# Nanobody mutations against a Pseudoalteromonas threonine transporter

The target was a threonine transporter from Pseudoalteromonas, possibly just one domain of it.

Target sequence: MDKVKIFNTDVEAGLRSISLLNAIYPESMGFEDLLKFDYILIYSGDFEGPDSLHPQLPNRKGELAVRRSLVREGIALMKKFGMIQSKCRKGGIFYSATEEVEPFLKLMKSEYSAKLKDNSIWCANNIAFLKKANLNVLFKD

Starting nanobody, numbered sequentially like the target: QVQLQESGGGLVQPGGSLRLSCAASGSISRYSHAGWYRQPPGKQREWVATISIDGRTMYADSVKGRFAISRDNAKNTVYLQMNDLKPEDTAVYYCNAFDLDEVSWGQGTQVTVSS

Predicted structure:
């Protein structure tokens, strides 16, 4: 049974999104930044961060295309659960964590959820630098 | 963009304490976060602690329970209280203030923990 592939659903993308948004609370992000940071969050080891959440895959560009859809669906799911709120601002729609996220995440006890928390905190602490990083290979196709 | 200046570094014996201050030239509360980093001799800069504008704090595992970050928005100052200092805490300590788009860094203050 291949348990690694179970972690690439819209539910898992949503969990990664709320973990990141909670770590940057009270800040908000647009979708393109959330997608960029979802990739950085998963592959943080490639950015001199903590160990990556997922093993490296041979087709990173193909993975990114699929990940866009999963992140979009994950955000929508987390809005329905009251974990993400959105606001229309200059420049588009921005998403932020609600106050329900912190107590929800504290209930998660798996090794994966612990790594997710560590990687989210790392992203938050380096957010301005990582946001400006040129990730052309990841996003310009 | 505000200018940041650290102070309070120095030489201290193991087990001792220091309080670092980071003074901002303007309103530090315009940034959503402030933090402390350190660069040990011959090593890369590493994260120490972060405080959000709403008062949430986060710490690196190596300093948790020994260091405390705080802020005084009226004085435009961020503090790092360092207790039970160890030789491995020797580093140049830098403060920053940041949001999603920009970061301002201080110039650093040397902390040396040596018997």
């Amino acid at each position: 049974m291949d348990k690694v592939k179970i972690f690439n659903t819209d539910v898992e993308a949503g969990l990664r999104s709320i973990s990141l948004l909670n770590a940057i609370y009270p800040e908000s992000m647009g979708f393109e930044d959330l997608l960029k940071f979802d990739y950085i969050l998963i592959y943080s080891g490639d950015f001199e961060g903590p160990d990556s959440l997922h093993p490296q895959l041979p087709n990173r560009k193909g993975e990114l295309a699929v990940r866009r859809s999963l992140v979009r669906e994950g955000i929508a799911l987390m809005k329905k659960f009251g974990m993400i709120q959105s606001k229309c601002r200059k420049g588009g729609i921005f998403y932020s964590a609600t106050e329900e996220v912190e107590p929800f995440l504290k209930l998660m006890k798996s090794e994966y959820s612990a790594k997710l928390k560590d990687n989210s905190i790392w992203c938050a602490n380096n957010i301005a630098f990582l946001k400006k990083a040129n990730l052309n290979v990841l996003f310009k196709d | 963009q505000v200018q940041l200046q650290e102070s309070g570094g120095g030489l201290v014996q193991p087990g001792g304490s220091l309080r670092l201050s980071c003074a901002a030239s303007g309103s530090i509360s315009r940034y959503s976060h402030a933090g402390w980093y350190r660069q040990p001799p011959g090593k890369q800069r590493e994260w120490v602690a972060t405080i959000s504008i709403d008062g949430r704090t986060m710490y690196a595992d190596s300093v948790k329970g020994r260091f405390a970050i705080s802020r005084d928005n009226a004085k435009n100052t961020v503090y790092l209280q360092m207790n039970d200092l160890k030789p491995e805490d020797t580093a140049v300590y830098y403060c920053n203030a940041f949001d999603l788009d920009e970061v301002s860094w201080g110039q650093g203050t040397q902390v040396t923990v040596s018997s």

All structures and changes in binding described here came from prediction, not from experiment.

## D54E, F98D and L100F

This mutant was predicted to bind far more weakly than the starting nanobody, which remained the template. In that nanobody, D54 in CDR2 lay against target Y25, while in CDR3, F98 touched target N125 and I127, and L100 touched target E27 and I127. The mutant could not be placed reliably on the target. Putting a charge beside a hydrophobic isoleucine may have been costly, although simultaneous mutations cannot be judged separately.

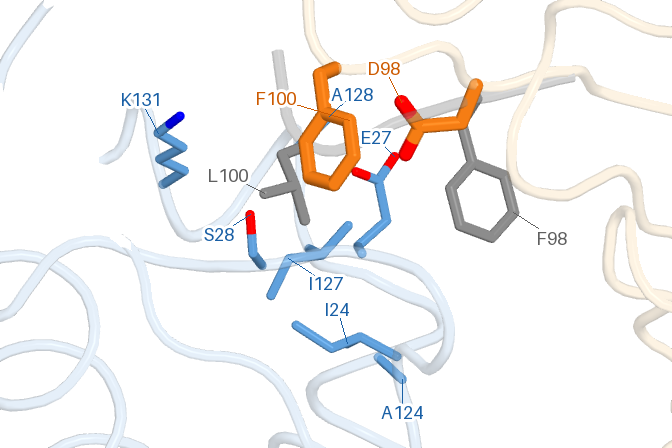
L100F and F98D overlaid on the template's pose, with old side chains gray, new ones orange and target residues, including E27 and I127, blue. Here and below, any dashes link polar atoms that lie close in one sampled model; only those that persist from model to model count as bonds in the text.

## S32P, I53Y and L100Y

The predicted effect was strongly negative. Binder S32 in CDR1 had hydrogen-bonded to target E27, and binder I53 had rested on target P26. Proline has no hydroxyl to offer that bond, and the two tyrosines may have crowded sites occupied by smaller aliphatic groups, but the binding mode was too uncertain to tell.

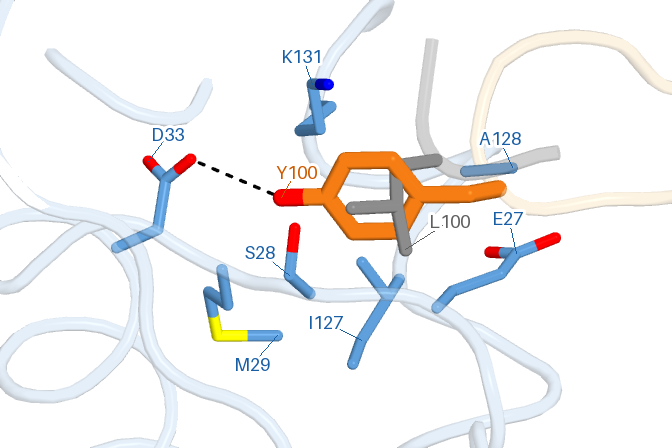
L100Y near target E27, M29 and I127.

## T50S, S52I and L100Q

These mutations were predicted to be highly deleterious, leaving no dependable complex. Binder T50 had hydrogen-bonded to target N125, while binder S52 only grazed target Y25. Serine preserves threonine's hydroxyl, so the bulkier I52 or the polar Q100 near target I127 seemed likelier culprits.

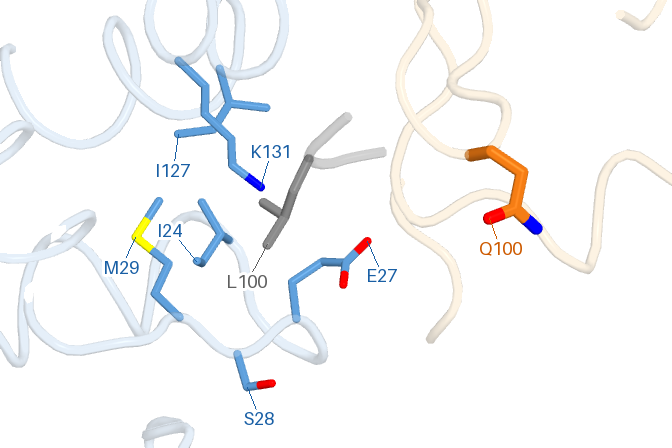
L100Q overlaid on the template's pose, near target E27 and I127.

## S52Y, D99Q and E102R

The mutant underperformed badly in silico, and its position on the target was unresolved. Binder D99 had sat close to the like charge of target E27, and binder E102 had brushed target A128. Glutamine should relieve that repulsion, but any benefit was perhaps outweighed by the large ring at 52 or the charge reversal at 102.

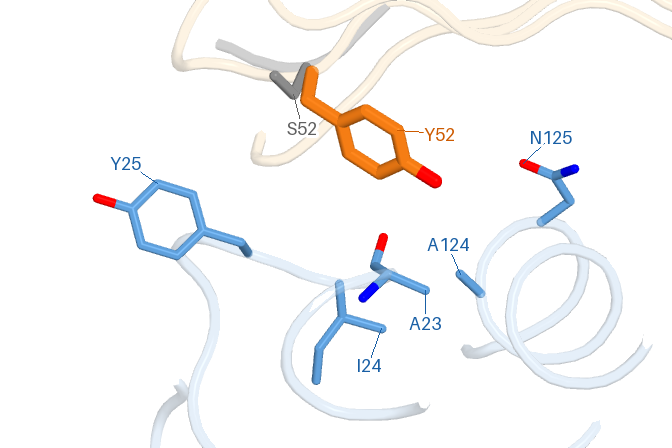
S52Y overlaid on the template's pose, near target I24 and Y25.

## D54N, M58F and V103T

This combination was predicted to strengthen binding and became the template. Binder N54 kept aspartate's contact with target Y25, F58 replaced methionine against target I121, and T103 remained at the fringe of target A128. A rigid aromatic ring may have covered the isoleucine better, and neutralizing position 54 may have suited an acidic neighborhood. The largely unchanged partners did not reveal which mattered.

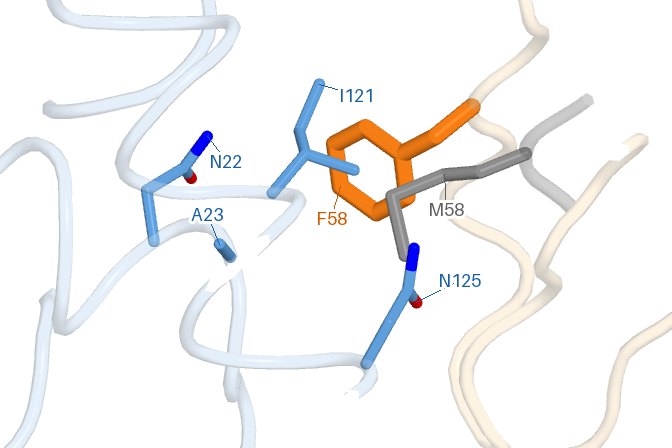
M58F beside target A23 and I121.

## H33W, R56I and D99N

Predicted binding fell sharply below that of the new template, with no reliable placement. Binder H33 had touched target I24 and hydrogen-bonded to the backbone of target A23. Binder R56 had bonded to both the backbone and side chain of target N22 while lying along target Y25. Isoleucine cannot make those bonds, and tryptophan may have been too large. Binder D99 had made only glancing contacts.

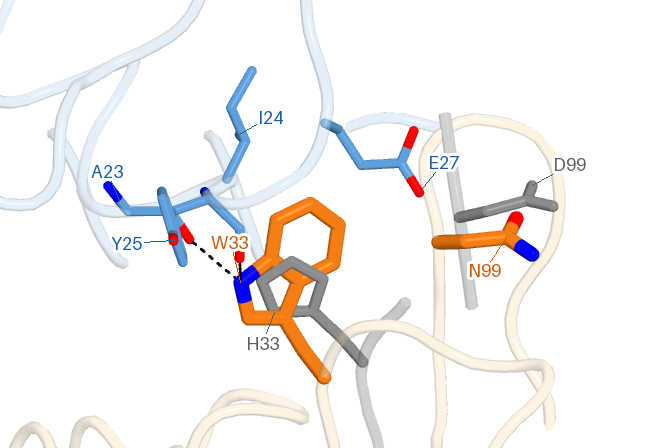
H33W and D99N near target A23, I24 and E27.

## S32Y, N54I and D101F

The mutant was predicted to be much worse than the template. Phenylalanine removed the charge behind binder D101's salt bridge to target K131, tyrosine would move the position 32 hydroxyl far from where it met target E27, and isoleucine removed the amide beside target Y25. No trustworthy model emerged to separate these possible costs.

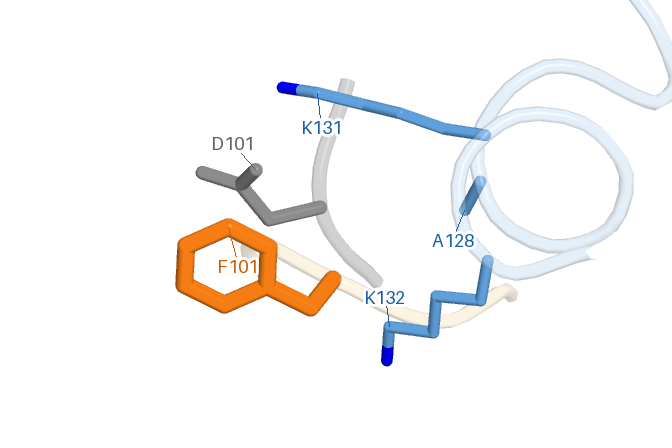
D101F overlaid on the template's pose, near target K131 and K132.

## H33Y, R56K and D99E

These mutations were predicted to weaken binding greatly, and no clear binding mode remained. Lysine keeps arginine's charge but lacks the flat guanidinium group suited to bonding with target N22 alongside target Y25. Tyrosine may also have disturbed the bond to target A23, while glutamate kept a negative charge near target E27.

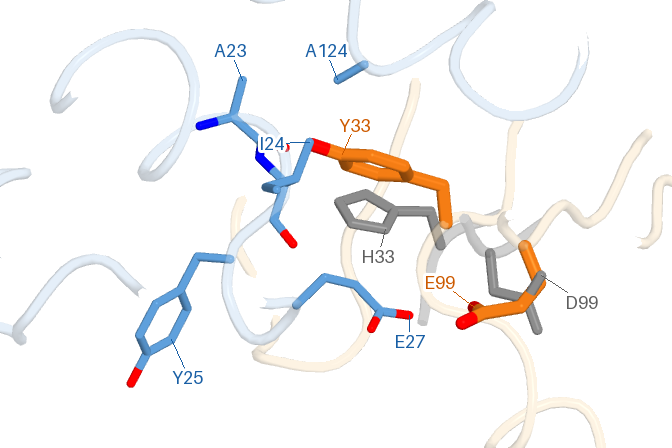
H33Y and D99E overlaid on the template's pose, near target A23, I24 and E27.

## S32L, T50N and I53L

A large negative effect was predicted, without a credible complex. Leucine at 32 could not hydrogen-bond to target E27. The other mutations preserved general chemistry but altered shape, which may have mattered where binder T50 met target N125 and binder I53 met target P26.

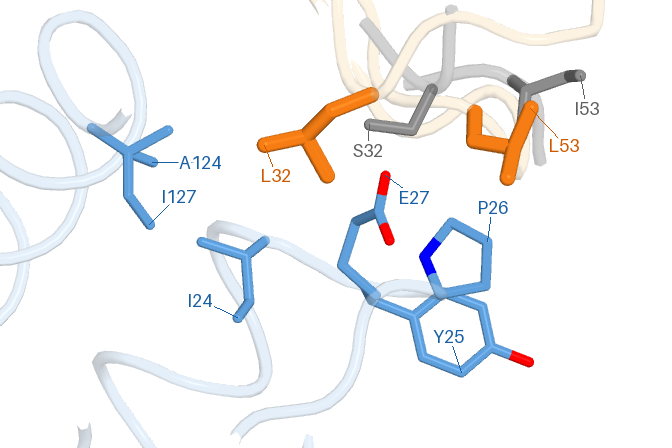
S32L and I53L overlaid on the template's pose, near target P26 and E27.

## S32T, S52R and R56K

In silico, this mutant fell far short of the template and had no settled position. Threonine retained a hydroxyl for target E27, but lysine again replaced the arginine bonded to target N22. A long arginine at 52 may also have crowded target Y25, which serine had scarcely reached.

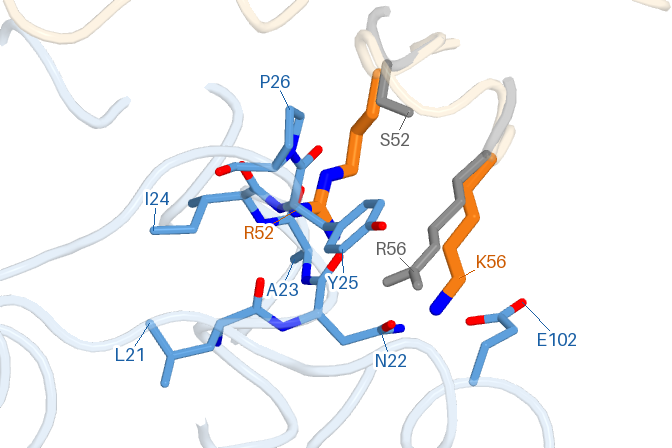
R56K and S52R overlaid on the template's pose, near target N22 and Y25.

## T50Q, I53V and F58W

The set was predicted to be severely deleterious. Glutamine lengthened the hydrogen-bonding partner of target N125, valine shortened the side chain on target P26, and tryptophan enlarged the ring on target I121. The resulting complex was too uncertain to interpret, though size may have mattered as much as chemical class.

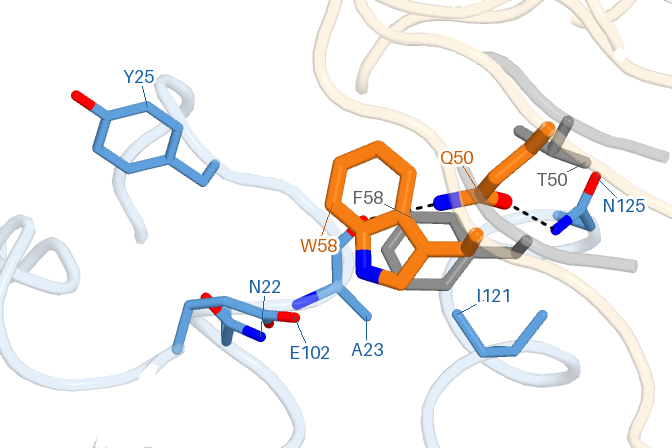
F58W and T50Q near target I121 and N125.

## R56S, F98H and L100F

Binding was predicted to weaken drastically, and the mutant could not be positioned with confidence. Serine was probably too short to reproduce arginine's bonds to target N22. Histidine changed the ring that lay against target A124 and N125, and phenylalanine again added bulk near target I127.

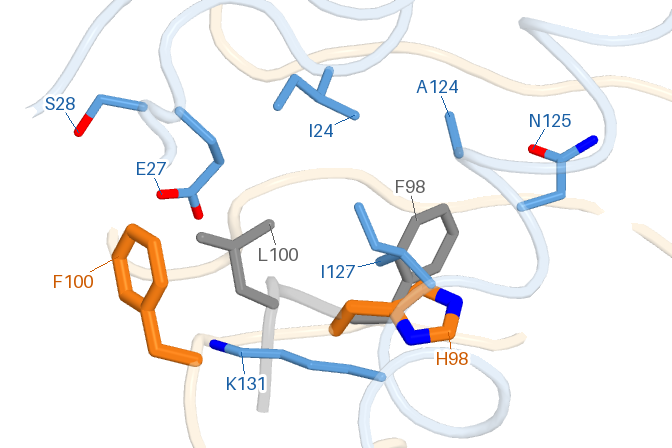
L100F and F98H overlaid on the template's pose, near target A124, N125 and I127.

## Y31F, F98R and D99N

The mutant outperformed the template in silico and replaced it. Binder R98 kept phenylalanine's contacts with target A124 and N125 and added hydrogen bonds to the former's backbone and to the latter. Binder H33 gained a bond to the backbone of target Y25. Position 31 made no persistent target contact before or after. Binder N99 remained peripheral but removed a negative charge near target E27, a plausible benefit that was not isolated.

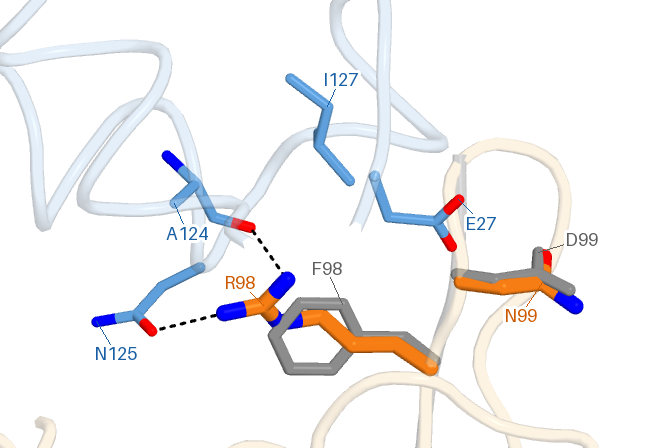
F98R and D99N near target E27, A124 and N125.

## S32K, N99W and L100V

The predicted effect was heavily negative, with no convincing binding mode. Lysine might have paired with target E27, but it is much longer than the serine that bonded there. Tryptophan added bulk at a lightly contacting position, and valine may have fallen short of target I127.

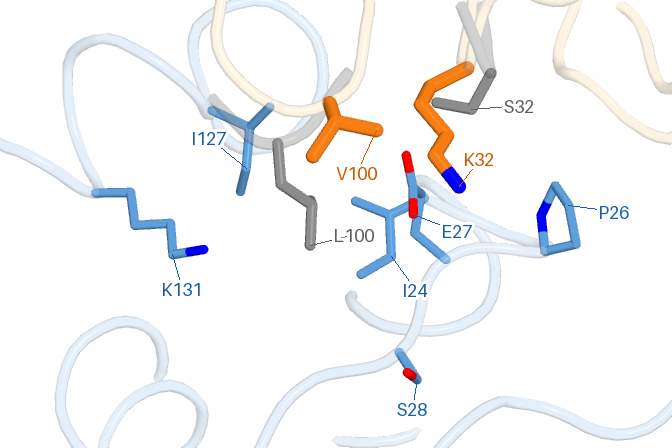
L100V and S32K overlaid on the template's pose, near target E27 and I127.

## T50L, L100G and D101N

This mutant underperformed by a wide margin in silico. It gave up the hydroxyl bonded to target N125, the side chain lying against target E27 and I127, and the charge paired with target K131. Any of these losses could explain why no reliable complex was found.

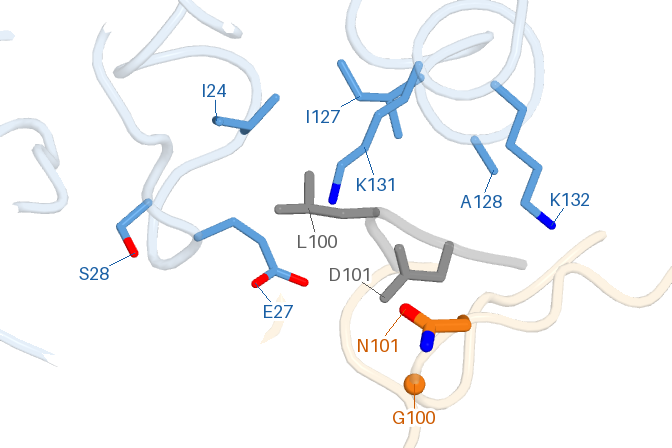
L100G and D101N overlaid on the template's pose, near target I127 and K131.

## A34M, T57I and R98F

These mutations were predicted to be beneficial, and the mutant became the template. The restored F98 lost arginine's hydrogen bonds but lay against target A124, N125 and I127. Binder R56 gained contact with target E102, while binder H33 lost its bond to target Y25. Positions 34 and 57 had no lasting target contact before or after, so any contribution was presumably indirect. The gain despite lost hydrogen bonds suggested that R98 had not been essential to the earlier improvement.

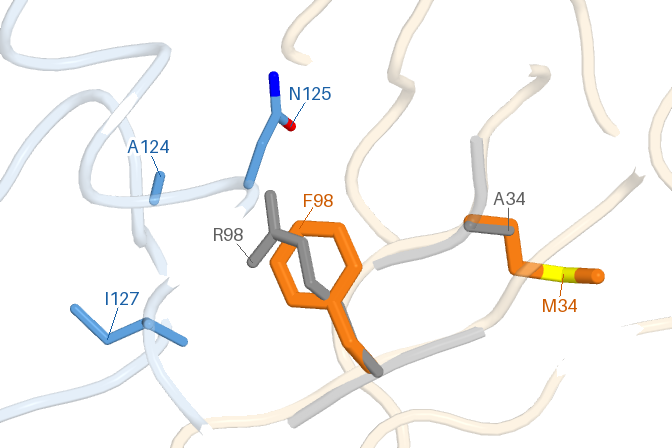
R98F and A34M, shown with target A124, N125 and I127.

## H33L, F98R and E102S

The combination was predicted to weaken binding substantially. Binder L33 lost histidine's bond to the backbone of target A23 and only skimmed target I24. Binder R98 regained its hydrogen bonds but lost contact with target I127, and binder Y37 gained a bond to the backbone of target N125. Binder S102, like glutamate, hardly reached target A128. Because R98 had appeared in an improved mutant, losing H33 was the more plausible cause, though it was not tested alone.

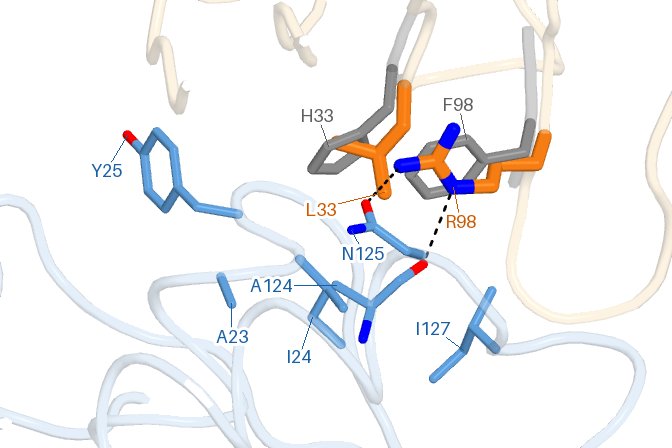
F98R and H33L near target A23, I24, A124 and N125.

## The final design

The best design carried Y31F, A34M, D54N, T57I, M58F, D99N and V103T. It was predicted to bind far better than the starting nanobody, with moderate confidence in the modelled interface.

Final sequence: QVQLQESGGGLVQPGGSLRLSCAASGSISRFSHMGWYRQPPGKQREWVATISINGRIFYADSVKGRFAISRDNAKNTVYLQMNDLKPEDTAVYYCNAFNLDETSWGQGTQVTVSS

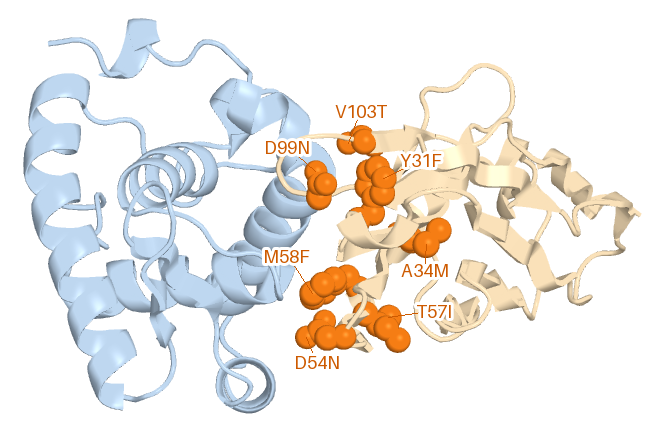
The final complex, with the target pale blue, the binder pale orange and side chains that differ from the start as orange spheres.

## What the predictions favored

Along target residues 22–27, the predictions favored a small hydroxyl at binder 32 for E27, histidine at 33 for the A23 backbone and I24, isoleucine at 53 on P26, and neutral asparagine at 54 beside Y25. Binder R56 bonded to target N22 and, in the final model, formed salt bridges with target E99 and E102.

Along target residues 121–132, they favored aromatic binder residues at 47 and 58 over I121, threonine at 50 for N125, phenylalanine at 98 and leucine at 100 against I127, and aspartate at 101 for K131. Arginine was also workable at 98 in one background, and the best design had no charge at 99, near target E27.

Every mutant that altered binder 32, 33, 50, 52, 53, 56, 100, 101 or 102 fared far worse in silico. Since mutations always came in groups, not every one of those positions was necessarily intolerant. Still, the predictions favored preserving the polar anchors and aliphatic contacts, and avoiding extra bulk at 52 or 100.